The target was the DUF3263 domain-containing protein from Corynebacterium.

Target sequence: MDDDQAEADAADGGIVFDDAALLAFEKAHPRPSGKKDDLIRERGLTPVSYYQRLNKLIDTAWAREKYPVMLAQLERLRKI

Starting nanobody, numbered sequentially like the target: QVQLQESGGGLVQAGGSLRLSCAASGGTSSIDLMAWFRQAPGKAREFAAGIMSSFGVTDYEDSVKGRFTISRDNAKNTMYLQMNSLKPEDTAVYYCAAVDKDKIAEELIASNFDYWGKGTQVTVSS

This is the structural model for those sequences.
Amino acid sequence: MDDDQAEADAADGGIVFDDAALLAFEKAHPRPSGKKDDLIRERGLTPVSYYQRLNKLIDTAWAREKYPVMLAQLERLRKI
Amino acid sequence: QVQLQESGGGLVQAGGSLRLSCAASGGTSSIDLMAWFRQAPGKAREFAAGIMSSFGVTDYEDSVKGRFTISRDNAKNTMYLQMNSLKPEDTAVYYCAAVDKDKIAEELIASNFDYWGKGTQVTVSS
């Protein structure tokens, strides 16, 4: 299990869903779905608050350094 | 400053449909998350449905899932709520609301929303 999956798994374990765990979760679940929404709610967020946080993280240098391909794709999908 | 104006409310028989609109104006670049709240007589104002212009993400309160559909026309800065299979329990004043773009609505509750319309009455007769 790589570092990205471990961070996503830690979020599943009831630990605080911090920004690093959120990005790892997005890498593990890249496509919108009802199942993704359910998993988000199980971790204490609403789908809306999750994507609000994701939207802010896309603009940070550290997230772009850690997940350059994923963030580039998210930037293209984000409506401007 | 952001202004929100609801329309489309009215009286409808149970099982019927209504479509609500919320036009946003004035500083609309400062909003991303918009929502419909509703307030039944004697009750608190409660979240019904929300939508982000970013990513097109939607969320619904459980009692309206499958019956209500929220959508947004970003070019017109207008949010819609298609309400189908209406029940008398859906009778409420429906409010358009929005969150400042720099704020996270950690929970979808009225106190986390910054901008509000004046509301439109929806009455569902049995």
């Amino acid at each position: 299990m790589d570092d990205d999956q471990a961070e996503a798994d830690a979020a599943d374990g009831g630990i605080v869903f911090d920004d690093a765990a959120l990005l790892a979760f997005e890498k593990a679940h890249p496509r919108p779905s009802g199942k993704k929404d359910d998993l988000i709610r199980e971790r204490g967020l609403t789908p809306v608050s999750y994507y609000q946080r994701l939207n802010k993280l896309i603009d940070t240098a550290w997230a772009r350094e850690k997940y350059p391909v994923m963030l580039a794709q998210l930037e293209r999908l984000r409506k401007i | 400053q952001v202004q929100l104006q609801e329309s489309g409310g009215g009286l409808v028989q149970a099982g019927g449909s209504l479509r609500l609109s919320c036009a946003a104006s004035g500083g609309t670049s400062s909003i991303d998350l918009m929502a419909w709240f509703r307030q039944a007589p004697g009750k608190a104002r409660e979240f019904a449905a929300g939508i982000m212009s970013s990513f097109g993400v939607t969320d619904y309160e459980d009692s309206v899932k499958g019956r209500f559909t929220i959508s947004r026309d970003n070019a017109k800065n207008t949010m819609y709520l298609q309400m189908n299979s209406l029940k008398p329990e859906d009778t409420a004043v429906y409010y358009c609301a929005a969150v400042d773009k720099d704020k996270i609505a950690e929970e979808l509750i009225a106190s986390n929303f910054d901008y509000w319309g004046k509301g439109t009455q929806v009455t569902v007769s049995s």

Every structure here was computed, and every verdict on binding came from assessing those models rather than from measurement.

The first step changed the binder's aspartate 59 to threonine and aspartate 102 to glutamate, and predicted binding stayed about level. In CDR2, Thr59 gave up a salt bridge with target Arg41 and lay against Val48. In CDR3, the longer Glu102 formed one with target Lys56, so loss and gain may have cancelled. Neither edit was kept.

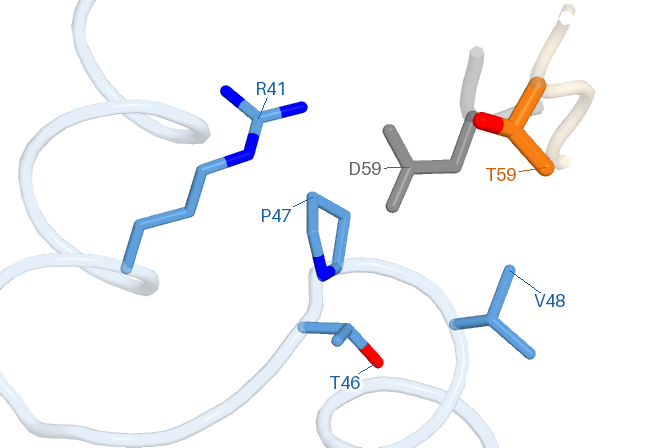
Aspartate 59 to threonine near target Arg41, Pro47 and Val48, with the old side chain gray, the new one orange and target residues blue. Each close-up shows one of several predicted models, with close polar atoms joined by dashes; a bond that most other predictions lack is treated as absent in the text.

Leucine 33 to isoleucine, phenylalanine 55 to aspartate and isoleucine 104 to arginine together gave a poorer predicted binder, which could not be placed reliably. Leu33, in CDR1, had touched target Val48, and Ile104 had lain against Gln52, Arg53 and Lys56. Phe55, in CDR2, had nestled among target Tyr51, Ile58 and Leu77. Burying a carboxylate there, or bringing arginine near basic residues, could each have been costly.

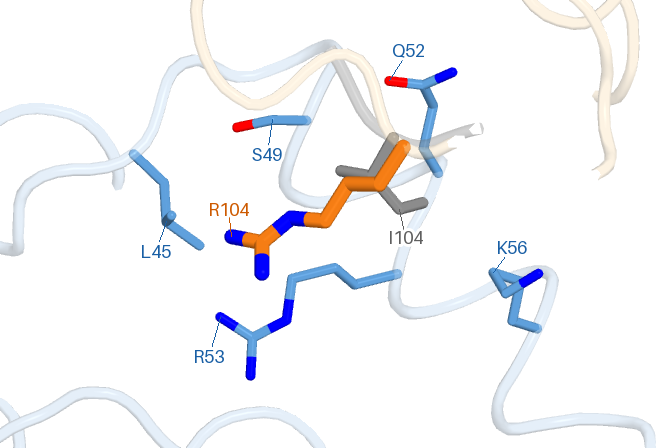
Isoleucine 104 to arginine, overlaid on the earlier pose, near target Gln52, Arg53 and Lys56.

Next came serine 54 to glutamate, phenylalanine 55 to tyrosine and isoleucine 104 to serine, again yielding a poorer predicted binder with no dependable model. Ser54 had only grazed the target around Arg78. Tyrosine's hydroxyl may have suited the greasy patch around Phe55 badly, but the edits could not be separated.

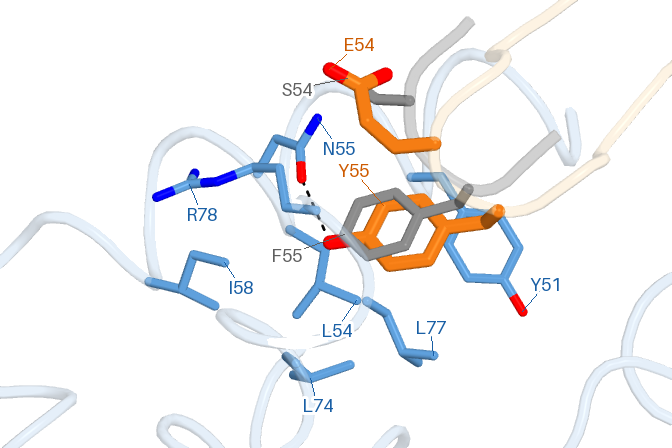
Phenylalanine 55 to tyrosine and serine 54 to glutamate, with target Tyr51, Ile58 and Arg78.

With methionine 52 to tryptophan and lysine 103 to phenylalanine, the nanobody was a poorer predicted binder. Met52 had fitted against target Val48, Tyr51 and Gln52, while Lys103 shared a backbone hydrogen bond with Gln52. The variant's position was uncertain, and the rings may have crowded this helix.

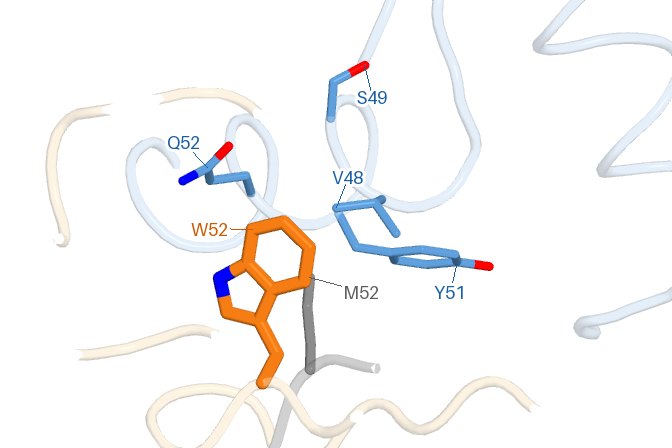
Methionine 52 to tryptophan beside target Val48, Tyr51 and Gln52.

Changing isoleucine 104 to lysine and leucine 108 to lysine also made a poorer predicted binder, without a trustworthy complex. Leu108 had covered target Thr46 and Val48, a surface offering no countercharge, and Lys104 would have approached the target's Arg53 and Lys56.

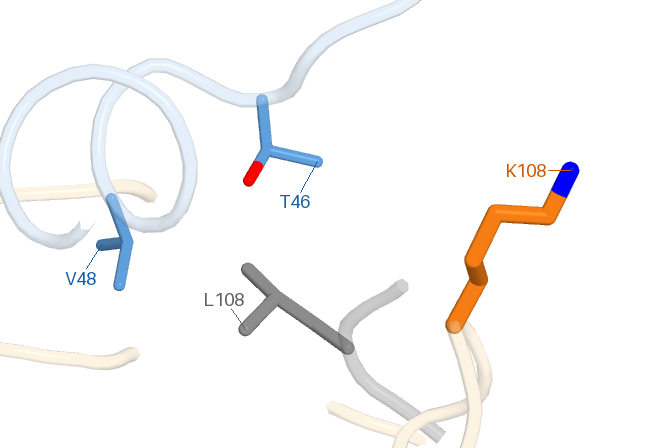
Leucine 108 to lysine, overlaid on the earlier pose, near target Thr46 and Val48.

Serine 53 to arginine with aspartate 59 to proline produced a comparable predicted binder and was set aside. Arg53 in the binder merely brushed target Ile80. Pro59 touched Val48 and lacked the salt bridge to Arg41, again suggesting that this bridge was dispensable.

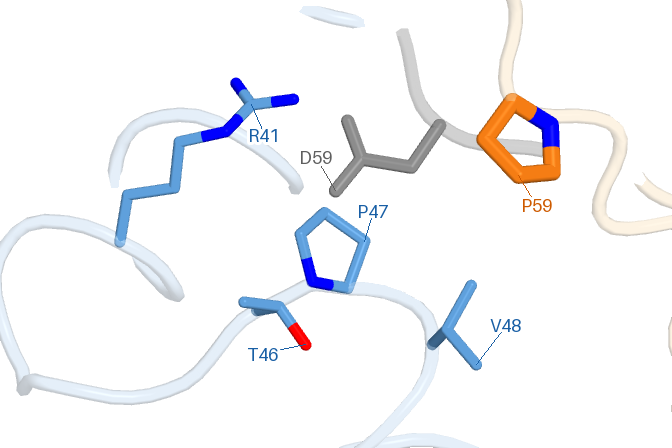
Aspartate 59 to proline near target Arg41, Pro47 and Val48.

Serine 54 to histidine, alone, left predicted binding essentially unchanged. The histidine leaned on target Arg78 and hydrogen-bonded to its backbone, but these added contacts brought no clear benefit. The starting sequence remained the working design.

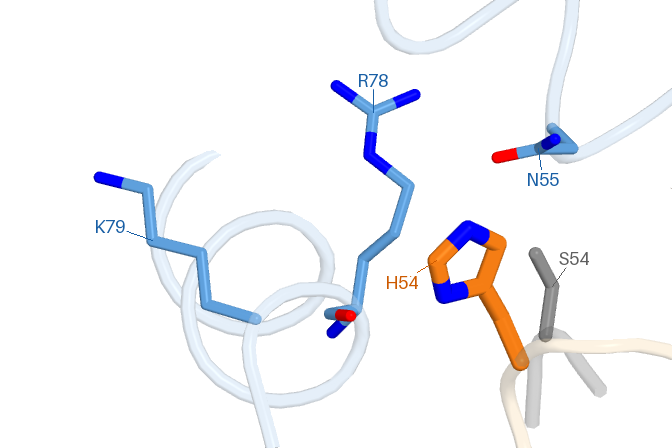
Serine 54 to histidine beside target Asn55, Arg78 and Lys79.

The pairing of aspartate 59 to isoleucine and lysine 103 to histidine was a poorer predicted binder, with no reliable placement. Losing the Arg41 bridge had been tolerated before, so suspicion fell on isoleucine's shape or on a ring at 103, beside target Gln52.

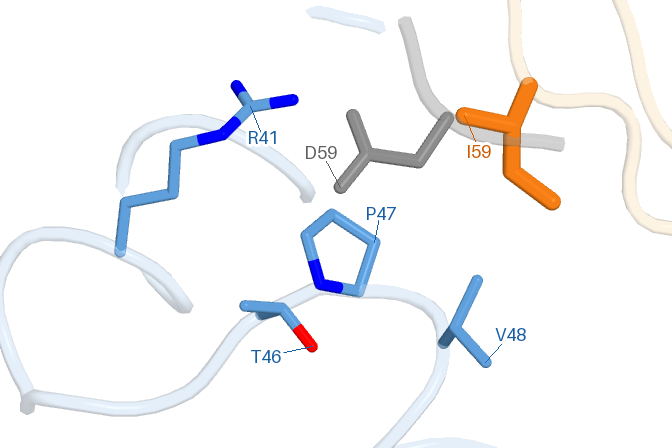
Aspartate 59 to isoleucine near target Arg41, Pro47 and Val48.

Alanine 105 to tyrosine was enough to make a poorer predicted binder. Ala105 had sat close enough to target Gln52 for a backbone hydrogen bond. The variant found no settled position, perhaps because a broad, rigid ring could not fit there.

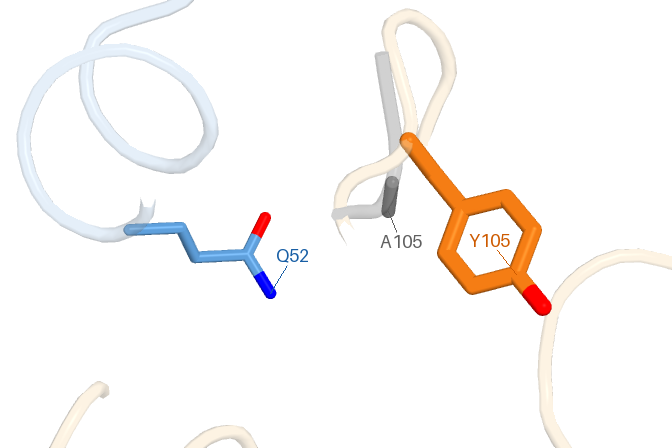
Alanine 105 to tyrosine beside target Gln52.

The next step combined leucine 33 to methionine, serine 54 to tyrosine and phenylalanine 55 to tyrosine, for a poorer predicted binder. These positions had faced target Val48, Arg78 and Tyr51, respectively. The complex was again uncertain, as with the earlier Tyr55 variant, though that edit was never isolated.

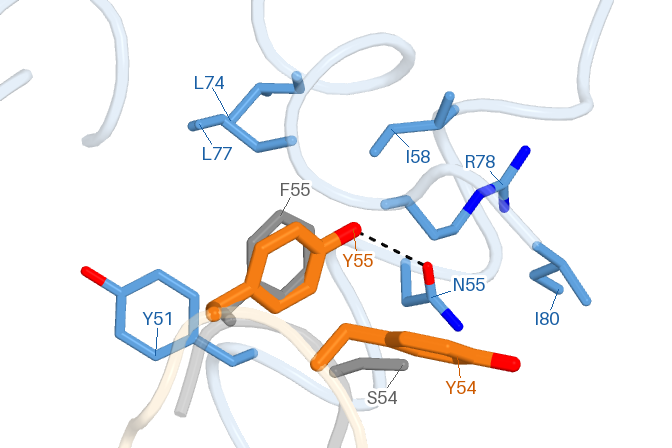
Phenylalanine 55 to tyrosine and serine 54 to tyrosine, with target Tyr51, Ile58 and Arg78.

Valine 57 to tryptophan gave a better predicted binder and became the working design. Like valine, this CDR2 tryptophan rested against target Pro47, Val48 and Tyr51, and its broad ring probably covered them more fully. Binder Phe55 gained contact with target Leu54, while the Arg41 salt bridge disappeared.

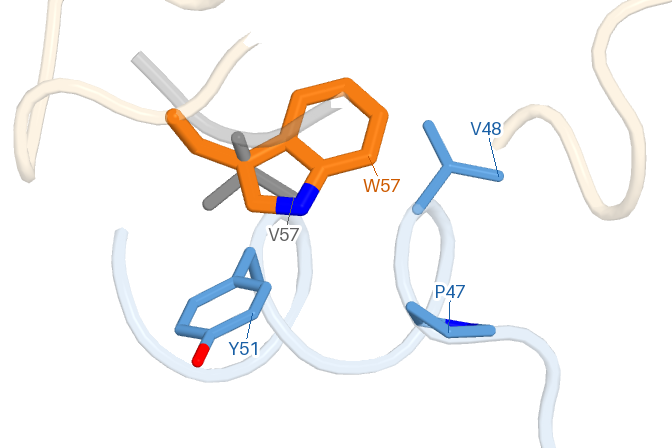
Valine 57 to tryptophan against target Pro47, Val48 and Tyr51.

Returning tryptophan 57 to valine while changing glutamate 106 to alanine made a poorer predicted binder. Valine reached the same target residues with less surface. In CDR3, Ala106 lacked the backbone hydrogen bond that Glu106 had made to target Thr46, so both edits may have contributed.

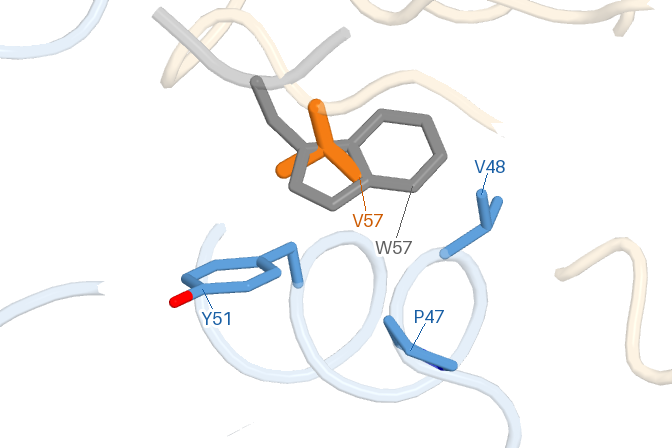
Tryptophan 57 to valine against target Pro47, Val48 and Tyr51.

A far poorer predicted binder followed from serine 54 to valine and leucine 108 to asparagine, and its position could not be established. In the working design, Ser54 hydrogen-bonded to target Asn55, which valine's side chain could not do. Polar asparagine was also a doubtful replacement for leucine against target Val48.

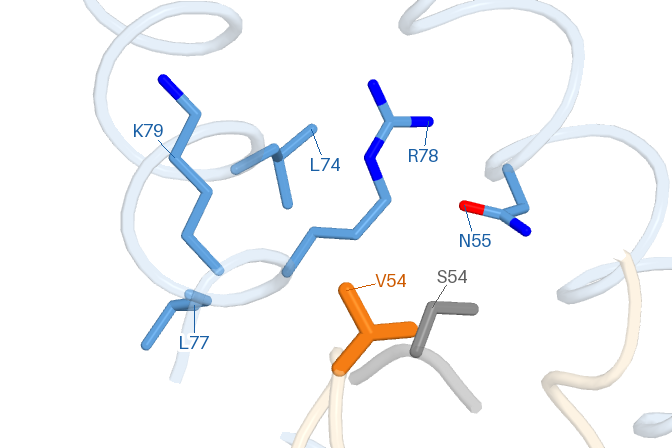
Serine 54 to valine near target Asn55, Leu77 and Arg78.

Phenylalanine 55 to methionine and glutamate 106 to proline made a better predicted binder, and both were carried forward. Met55 stayed against target Tyr51, Leu54, Asn55 and Ile58, exchanging Leu74 for Arg78, and its flexibility may have eased the fit. Pro106 kept the backbone bond to target Thr46 and possibly stiffened CDR3.

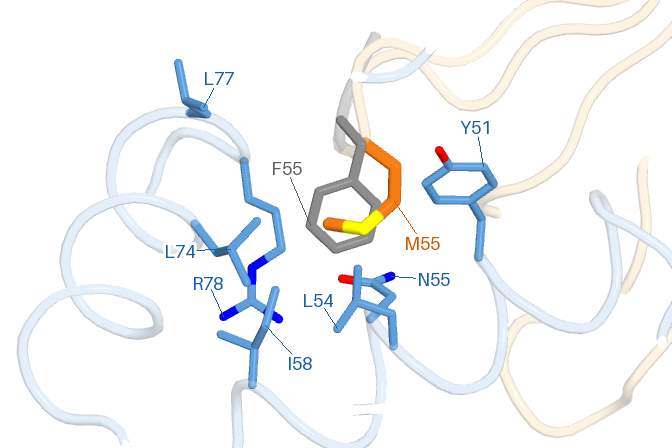
Phenylalanine 55 to methionine among target Tyr51, Leu54, Ile58 and Arg78.

Methionine 55 to tyrosine, tryptophan 57 to valine and proline 106 to alanine left a much poorer predicted binder, with no credible arrangement on the target. All the recently adopted side chains went at once, including Trp57, which by then also hydrogen-bonded to target Asp37.

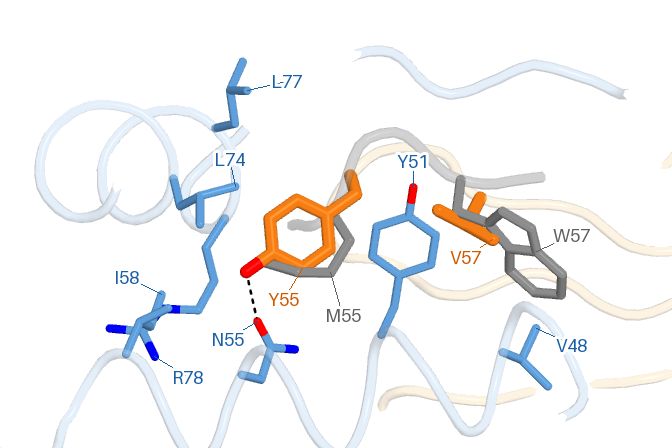
Methionine 55 to tyrosine and tryptophan 57 to valine, with target Val48, Tyr51 and Ile58.

Within CDR3, isoleucine 104 to aspartate, alanine 105 to methionine and isoleucine 109 to threonine yielded a better predicted binder, the new working design. Met105 lay against target Val48 and Gln52, with backbone hydrogen bonds to Ser49 and Gln52. Its slender chain apparently fitted where tyrosine had not. Asp104 lost most of isoleucine's contacts but brought negative charge near a basic stretch, and position 109 made no steady contact before or after.

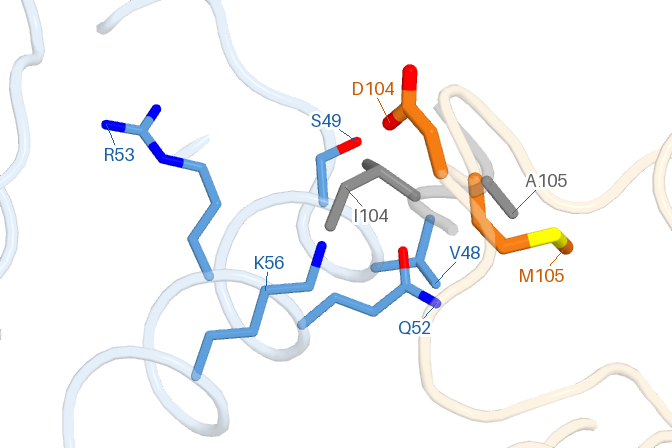
Alanine 105 to methionine and isoleucine 104 to aspartate, with target Val48, Gln52 and Lys56.

Aspartate 102 to serine plus leucine 108 to methionine was a better predicted binder too, and both edits were adopted. Met108 kept leucine's contact with target Val48. Asp102 had only skimmed target Lys56, and Ser102 made no steady contact, but Asp104 now formed a salt bridge with that lysine. Removing a neighboring negative charge may have helped it settle.

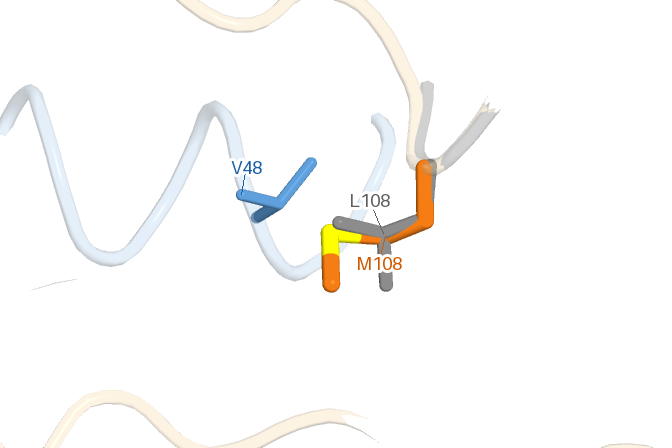
Leucine 108 to methionine against target Val48.

Leucine 33 to phenylalanine, by itself, made a far poorer predicted binder. The ring kept contact with target Val48 and reached Gln52, while binder Met105 lost its packing against Gln52. Crowding between the loops was plausible, although the contacts did not explain so large a drop.

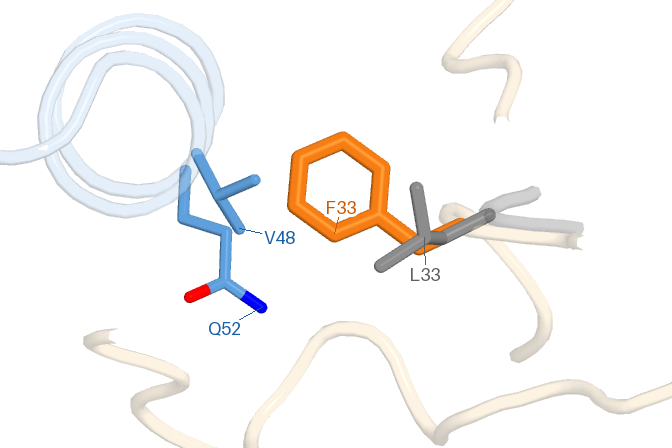
Leucine 33 to phenylalanine beside target Val48 and Gln52.

Reverting methionine 55 to phenylalanine and tryptophan 57 to valine gave a much poorer predicted binder that could not be positioned with confidence. The starting design had accommodated both residues, so the remodelled CDR3 may have depended on Met55 and Trp57 gripping the surface around target Tyr51.

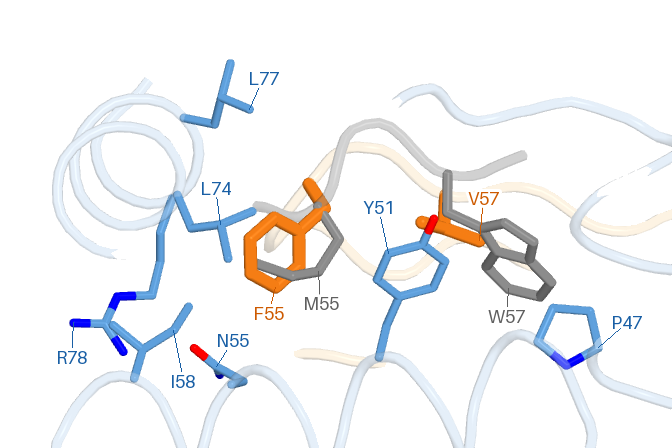
Methionine 55 to phenylalanine and tryptophan 57 to valine, with target Pro47, Tyr51 and Ile58.

The best design carried Met55, Trp57, Ser102, Asp104, Met105, Pro106, Met108 and Thr109. It was a far better predicted binder than the start, with a confidently modelled interface.

Its sequence: QVQLQESGGGLVQAGGSLRLSCAASGGTSSIDLMAWFRQAPGKAREFAAGIMSSMGWTDYEDSVKGRFTISRDNAKNTMYLQMNSLKPEDTAVYYCAAVDKSKDMPEMTASNFDYWGKGTQVTVSS

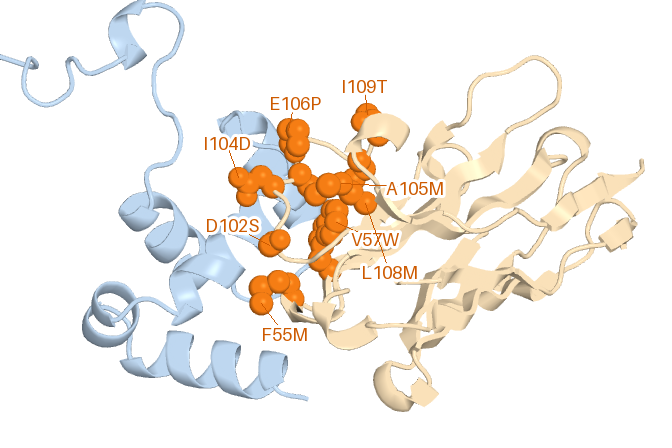
The whole final complex, with the target pale blue, the binder pale orange and side chains that differ from the start as orange spheres.

Overall, the predictions favored nonpolar cover for the target's Pro47, Val48, Tyr51, Leu54 and Ile58. Tryptophan at binder position 57 had the clearest support, having helped on its own. Methionine at 55 and 105 appeared in improved combinations, while Leu33 and Met108 completed the cover of Val48. Around this core, the favored design made backbone hydrogen bonds from positions 103, 105 and 106 to target Gln52, Ser49 and Thr46, and paired an acid at 104 with Lys56. A salt bridge to target Arg41 appeared unnecessary.

The predictions argued most directly against phenylalanine at binder position 33 and tyrosine at 105. With less certainty, since these came in combinations, they disfavored tyrosine or aspartate at 55, rings at 52 and 103, positive charge at 104, and polar or charged side chains at 108.